Biochemist: The target is the BRCT domain of DNA ligase from Desulfitobacterium hafniense: AKPQIFAGKSIVVTGSLQRWDRHYVETMIEEFGGKAASSVSKKTAFVVAGEKAGSKLAKAKELGIPVLSEEEFAELLP

The starting nanobody, numbered sequentially, is: AVQLQASGGGFVQPGGSLRLSCAASGFEINNKQMGWFRQAPGKEREFVSSIHSRIDLTNYADSVKGRFTISRDNSKNTVYLQMNSLRAEDTATYYCAKITYSFLLGKSAYWGQGTQVTVSS

The predicted pose of the binder on its target:
């Protein structure tokens, strides 16, 4: 079984990723116990942002939500 | 130069507590995945705990959940491991690590010198 490293965390993926498809990253988030959310809110733990990330990135910056690159996200995985 | 100095190990009876410290220099810990690993004689190094303070993410090996707590103090550039309810099976050399990933190089770790924890009656 996969470790539940994202348990209790709501995570948003946006923009064009470099190595992984966005849907694949969302699947990994859920396999590791997180929630892949479609919108950014004050409860969002962090955003994974690729290139040309639009309004979701802007919302994250407005709300002070941490923003990670695809590589920074990969760093978290076991 | 990047340096990780682990300290705080020692001898303790079963059920006792120890607090390990890992002072980092040459980089700031608050944007990095930091971790503790351990290695008993004749065994492979195994994951104990990790922290990424920017996103408030901590993780623990099943064998230590509920007994160990990882934390950090960014002003001292230091990561801690509070070890409670220690058991003989926790006897090992404990290592602090800075964990990184890039698409070019993959996942890698920089290891400091370890600190010995011995749990015995």

Structural biologist: Every structure and binding outcome here is a computed prediction, not a measurement.

Biochemist: Suppose the binder has phenylalanine in place of Asn59 and arginine in place of Phe103. Does it become a poorer binder?

Structural biologist: Yes, a far poorer one is predicted. Asn59 originally touches target Ile5, while Phe103 lies against target Gln18, Arg19, Glu70 and Glu71. The variant has no reliable pose, and neither mutation can be blamed alone.

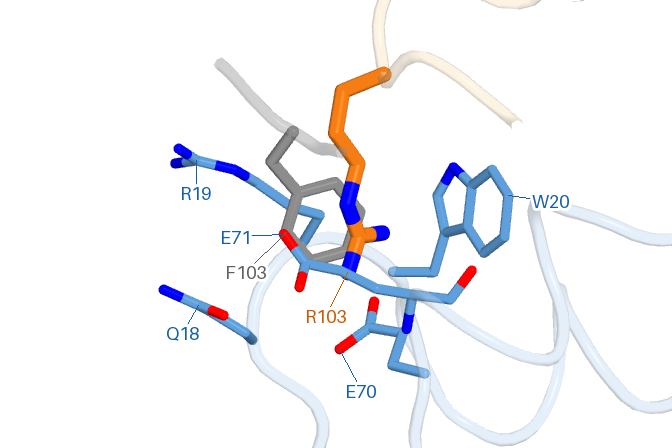
Arginine (orange) in place of Phe103 (gray), overlaid on the earlier pose, with target Arg19, Glu70 and Glu71 in blue. These views use one predicted model apiece and draw its polar contacts as dashes; the discussion ignores those that don't recur across predictions.

Biochemist: What does glutamine in place of Tyr101 do?

Structural biologist: It weakens predicted binding. The tyrosine rests on the target helix at Ala74 and Glu75. Glutamine probably covers that surface less well, though its placement is uncertain.

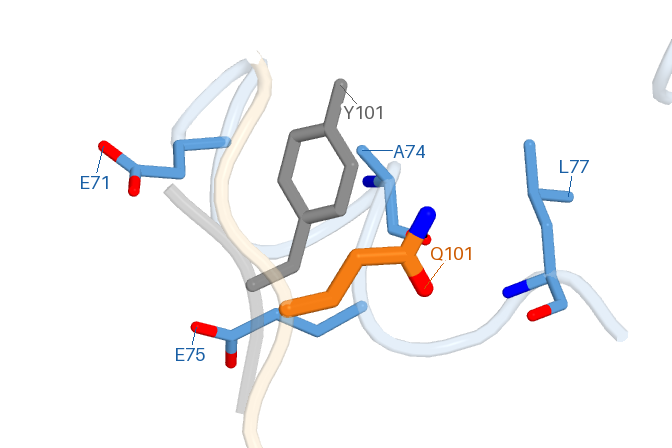
Glutamine in place of Tyr101, near target Ala74 and Glu75.

Biochemist: I'm considering ordering alanine in place of Arg54 with phenylalanine in place of Asn59. Better or worse?

Structural biologist: Far worse, the prediction says, with no dependable pose. Alanine cannot keep arginine's salt bridge to target Glu72, and phenylalanine may crowd target Ile5. Either could matter.

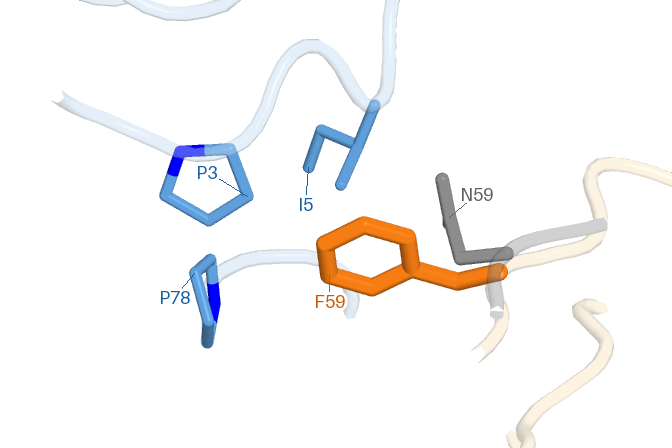
Phenylalanine in place of Asn59, near target Pro3, Ile5 and Pro78.

Biochemist: In which direction does lysine in place of Phe103 push binding?

Structural biologist: Sharply downward in the model. The new contacts are unclear, but despite target Glu70 and Glu71, this patch apparently prefers a broad ring to a flexible positive chain.

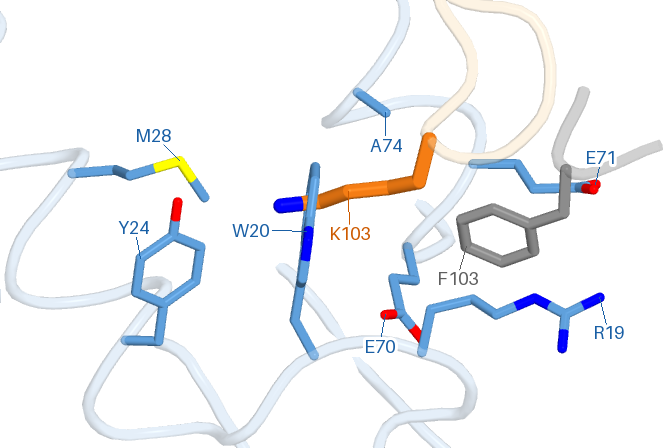
Lysine in place of Phe103, overlaid on the earlier pose, near target Arg19, Glu70 and Glu71.

Biochemist: Up, down or flat: glutamine in place of Asn31, with tyrosine in place of Phe103?

Structural biologist: Down, as computed. Asn31 only grazes target Glu75. Tyrosine adds a hydroxyl that may be awkward to bury, but the uncertain structure cannot confirm that.

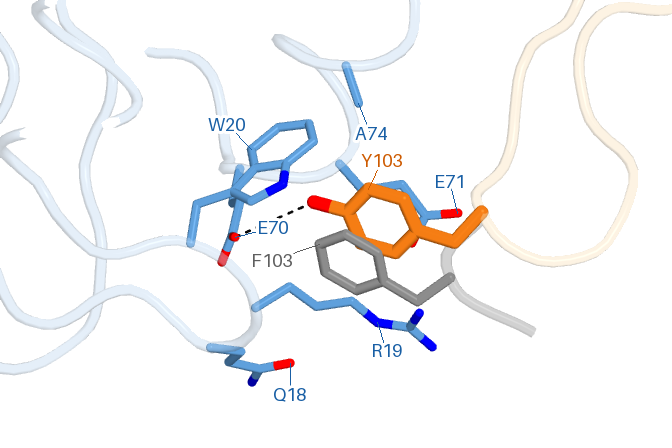
Tyrosine in place of Phe103, near target Arg19, Trp20 and Glu71.

Biochemist: Suppose tyrosine stands in place of both Asp56 and Phe103. Is that poorer?

Structural biologist: Yes, it is predicted to be, again without a settled pose. Asp56 merely brushes target Lys9. Both rounds with binder Tyr103 lose, which casts suspicion on the hydroxyl without isolating it.

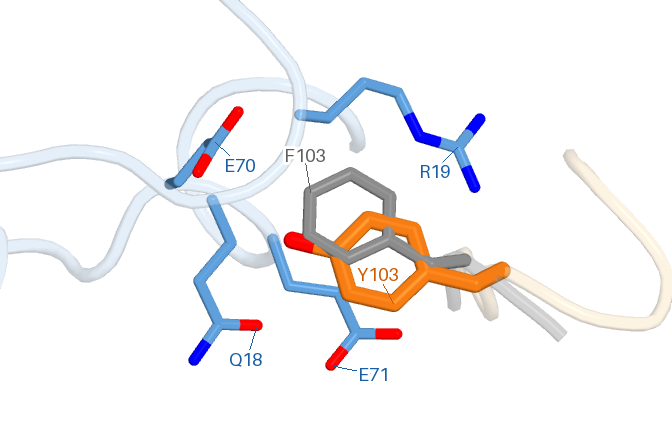
Tyrosine in place of Phe103, near target Gln18, Arg19, Glu70 and Glu71.

Biochemist: What does isoleucine in place of Leu57 do?

Structural biologist: It strengthens predicted binding, making this the current lead. Leucine touches target Phe6 and Leu76; isoleucine reaches target Ile5, Phe6, Lys9 and Phe46. Branching nearer the backbone seems to suit this largely hydrophobic patch. Binder Gln33 and Tyr101 also gain hydrogen bonds to target Glu75, and binder Arg54 now meets target Pro66.

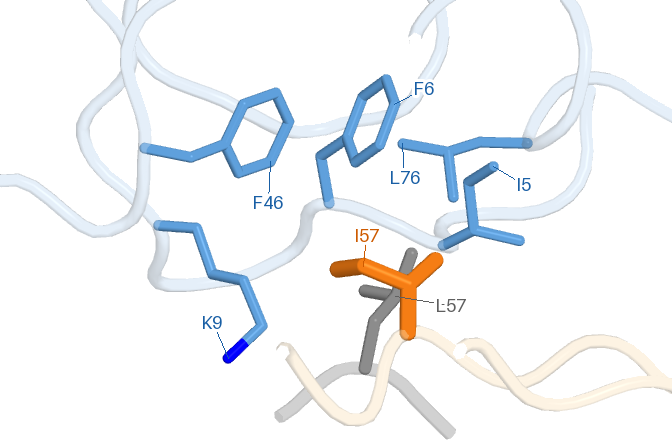
Isoleucine in place of Leu57, near target Ile5, Phe6, Lys9 and Phe46.

Biochemist: Would asparagine in place of Tyr101, with leucine in place of Phe103, be a better or worse order?

Structural biologist: Worse; modelled binding drops. Asparagine hydrogen-bonds to the backbone of target Leu77 but leaves Ala74. Leucine trades target Glu70 and Glu71 for Trp20 and Ala74. Binder Arg54 regains its salt bridge, while binder Gln33 loses its hydrogen bond and packing. The new contacts apparently cannot replace the rings.

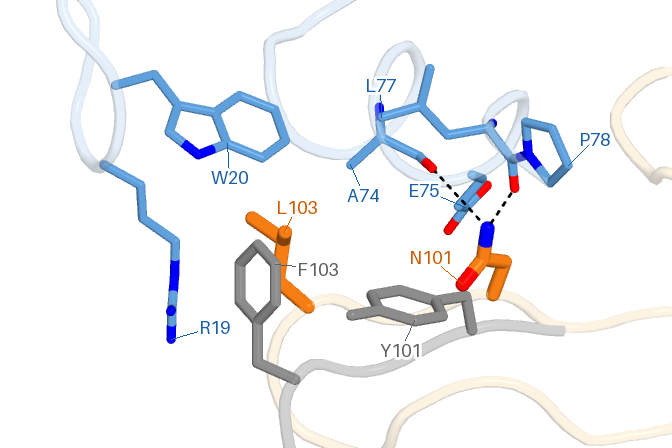
Asparagine and leucine in place of Tyr101 and Phe103, with the old binder overlaid on the new pose, near target Arg19, Trp20 and Glu75.

Biochemist: Which way does binding go with glutamate in place of Gln33 and arginine in place of His52?

Structural biologist: Steeply downward, by prediction, with no trustworthy pose. Both original residues touch target Leu76, and Gln33 hydrogen-bonds to the backbone of target Glu75. Glutamate cannot donate such a bond, and the acidic helix may repel it.

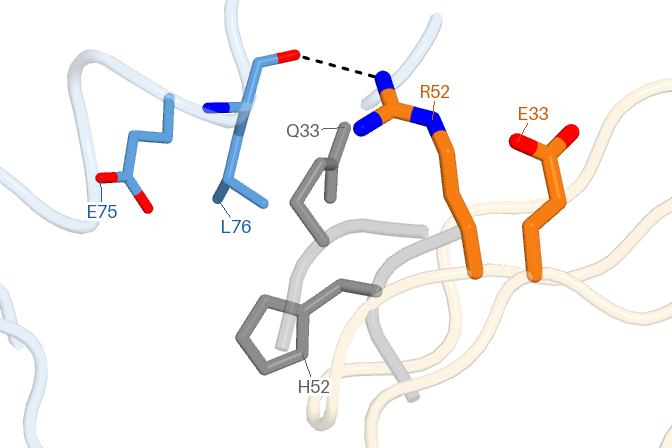
Glutamate and arginine in place of Gln33 and His52, near target Glu75 and Leu76.

Biochemist: Up, down or flat: phenylalanine in place of Gln33, with aspartate in place of Tyr101?

Structural biologist: Far down in the model. Both replaced residues hydrogen-bond to target Glu75. The new arrangement is unresolved, but phenylalanine lacks the amide, and aspartate plausibly puts negative charge beside target glutamates.

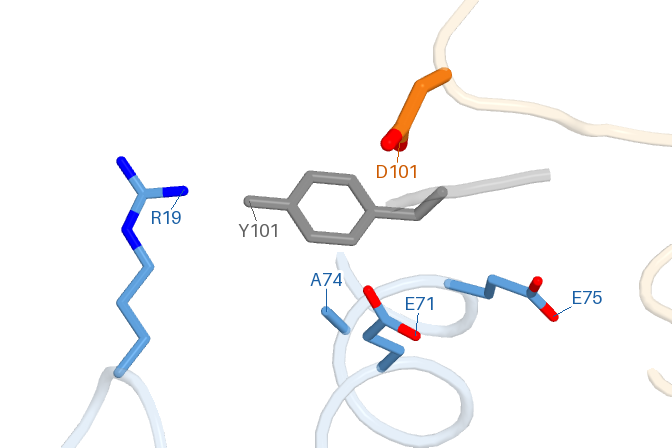
Aspartate in place of Tyr101, overlaid on the earlier pose, near target Glu71, Ala74 and Glu75.

Biochemist: Suppose we have methionine in place of Gln33 and tryptophan in place of Asn59. Poorer?

Structural biologist: Yes, much poorer as predicted, and without a clear pose. Methionine gives up the hydrogen-bonding amide, and tryptophan may be too large where asparagine meets target Ile5 and Pro78.

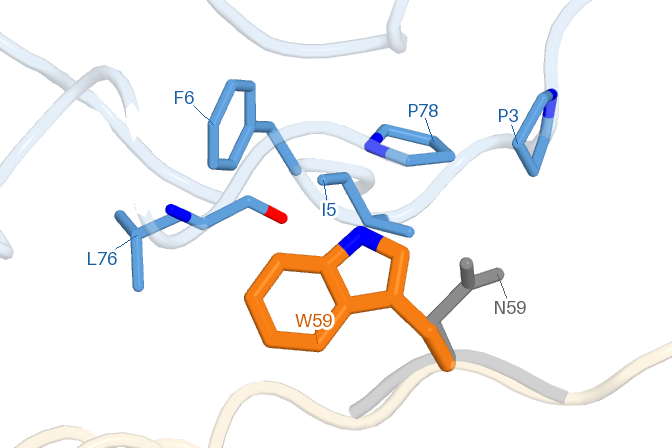
Tryptophan in place of Asn59, overlaid on the earlier pose, near target Ile5 and Pro78.

Biochemist: What do isoleucine in place of His52 and serine in place of Lys107 do?

Structural biologist: They greatly weaken predicted binding. His52 leans on target Leu76, and Lys107 hydrogen-bonds to the target backbone at Glu75 and Leu77. Serine is probably too short for that, though no firm pose emerges.

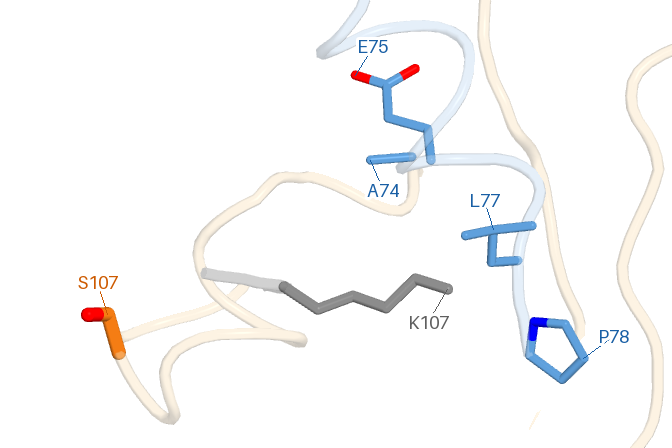
Serine in place of Lys107, overlaid on the earlier pose, near target Glu75 and Leu77.

Biochemist: If I order lysine in place of Arg54 with valine in place of Ile55, is that better or worse than the current lead?

Structural biologist: Neither; expected binding is about the same, so the lead stays. Lysine forms a salt bridge with target Glu72 and a hydrogen bond to the Val67 backbone. Valine keeps isoleucine's contacts with target Phe46, Pro66, Leu68 and Leu76. Lost contacts at binder Gln33 and Lys107 may offset the gains.

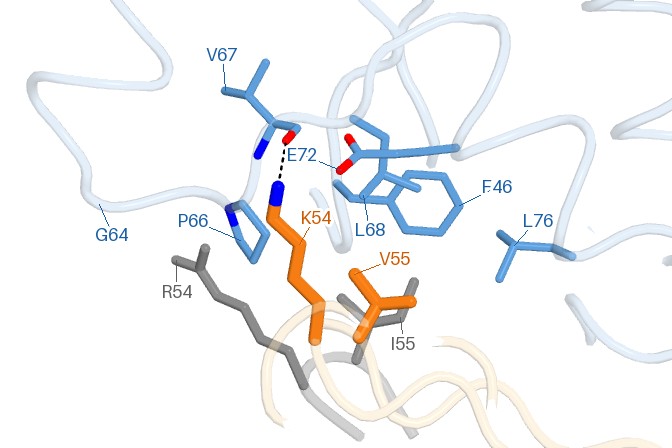
Lysine and valine in place of Arg54 and Ile55, near target Phe46, Val67, Leu68 and Glu72.

Biochemist: In which direction do glutamine in place of Arg54 and leucine in place of Ile55 push binding?

Structural biologist: Strongly upward in the prediction, and both join the current lead. Glutamine touches target Pro66, as arginine does. Leucine keeps the same hydrophobic partners and adds a backbone hydrogen bond to target Lys9. Its shape may seat the loop better, but the credit belongs to the pair.

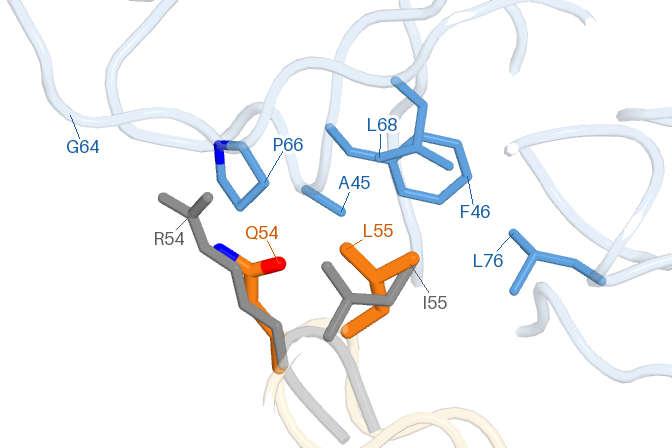
Glutamine and leucine in place of Arg54 and Ile55, near target Phe46, Pro66, Leu68 and Leu76.

Biochemist: Up, down or flat: alanine in place of Ser102?

Structural biologist: Down, by a large computed margin. Serine only skims target Glu71, and alanine makes no steady contact, which explains little. However, binder Tyr101 loses packing against target Glu75, and binder Phe103 against target Gln18 and Arg19. Serine may therefore help shape the CDR3 loop.

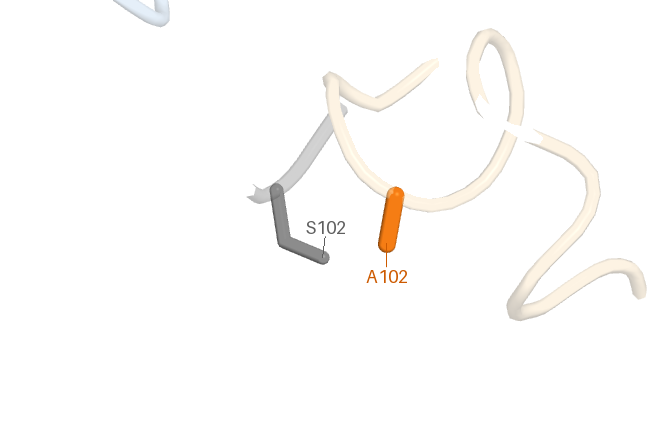
Alanine in place of Ser102, with the old binder overlaid on the new pose.

Biochemist: Suppose we have arginine in place of His52 and asparagine in place of Asp56. A poorer binder?

Structural biologist: No, a better one is predicted, and both mutations stay. Arginine keeps the contact with target Leu76 and adds a salt bridge to Glu75. That may outweigh the losses: asparagine drops the backbone hydrogen bond to target Lys9, binder Gln54 leaves target Pro66, and binder Tyr101 loses its hydrogen bond. The same arginine fares badly alongside binder Glu33, so context seems important.

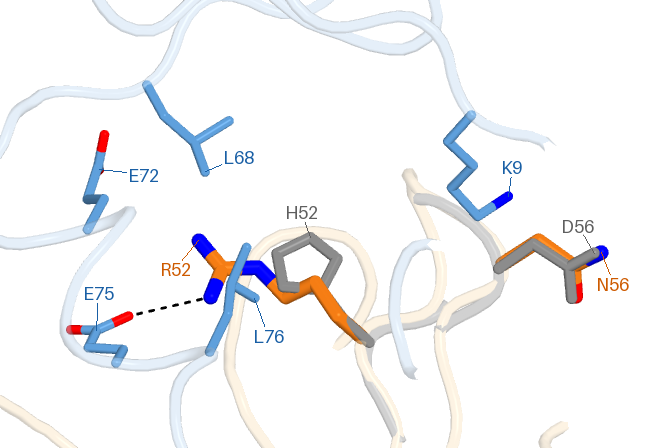
Arginine and asparagine in place of His52 and Asp56, near target Lys9, Glu75 and Leu76.

Biochemist: Which design ranks best overall?

Structural biologist: The one carrying Arg52, Gln54, Leu55, Asn56 and Ile57, with a confidently modelled interface and far better predicted binding than the start: AVQLQASGGGFVQPGGSLRLSCAASGFEINNKQMGWFRQAPGKEREFVSSIRSQLNITNYADSVKGRFTISRDNSKNTVYLQMNSLRAEDTATYYCAKITYSFLLGKSAYWGQGTQVTVSS

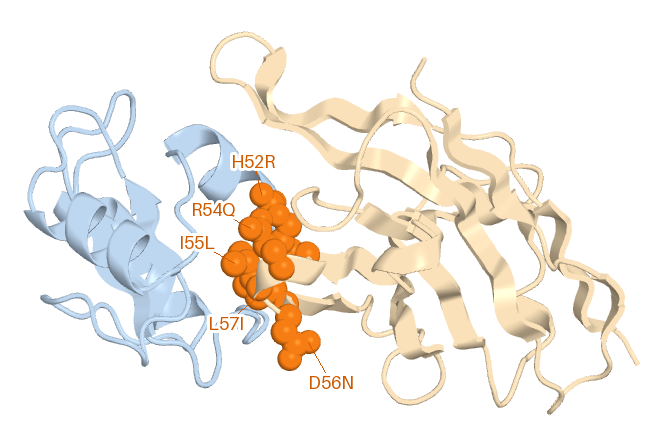
The final complex, with the target pale blue, the binder pale orange and side chains that differ from the start as orange spheres.

Biochemist: So what does this target want from a binder?

Structural biologist: The predictions favor well-shaped aliphatic side chains in CDR2: binder Leu55 against target Phe46, Pro66, Leu68 and Leu76, and binder Ile57 against target Ile5, Phe6 and Lys9. Around target Glu75, they favor hydrogen-bond donors and positive charge, supplied by binder Gln33, Arg52 and Lys107. A salt bridge from binder position 54 appears dispensable. In CDR3, they favor the rings of Tyr101 and Phe103, with Ser102 between them.

They disfavor positive charge at binder position 103, smaller polar residues at 101 and alanine at 102. Bulky aromatics at 59, tyrosine at 103 and replacing Gln33 or Lys107 also look unfavorable, although that evidence comes only from paired mutations.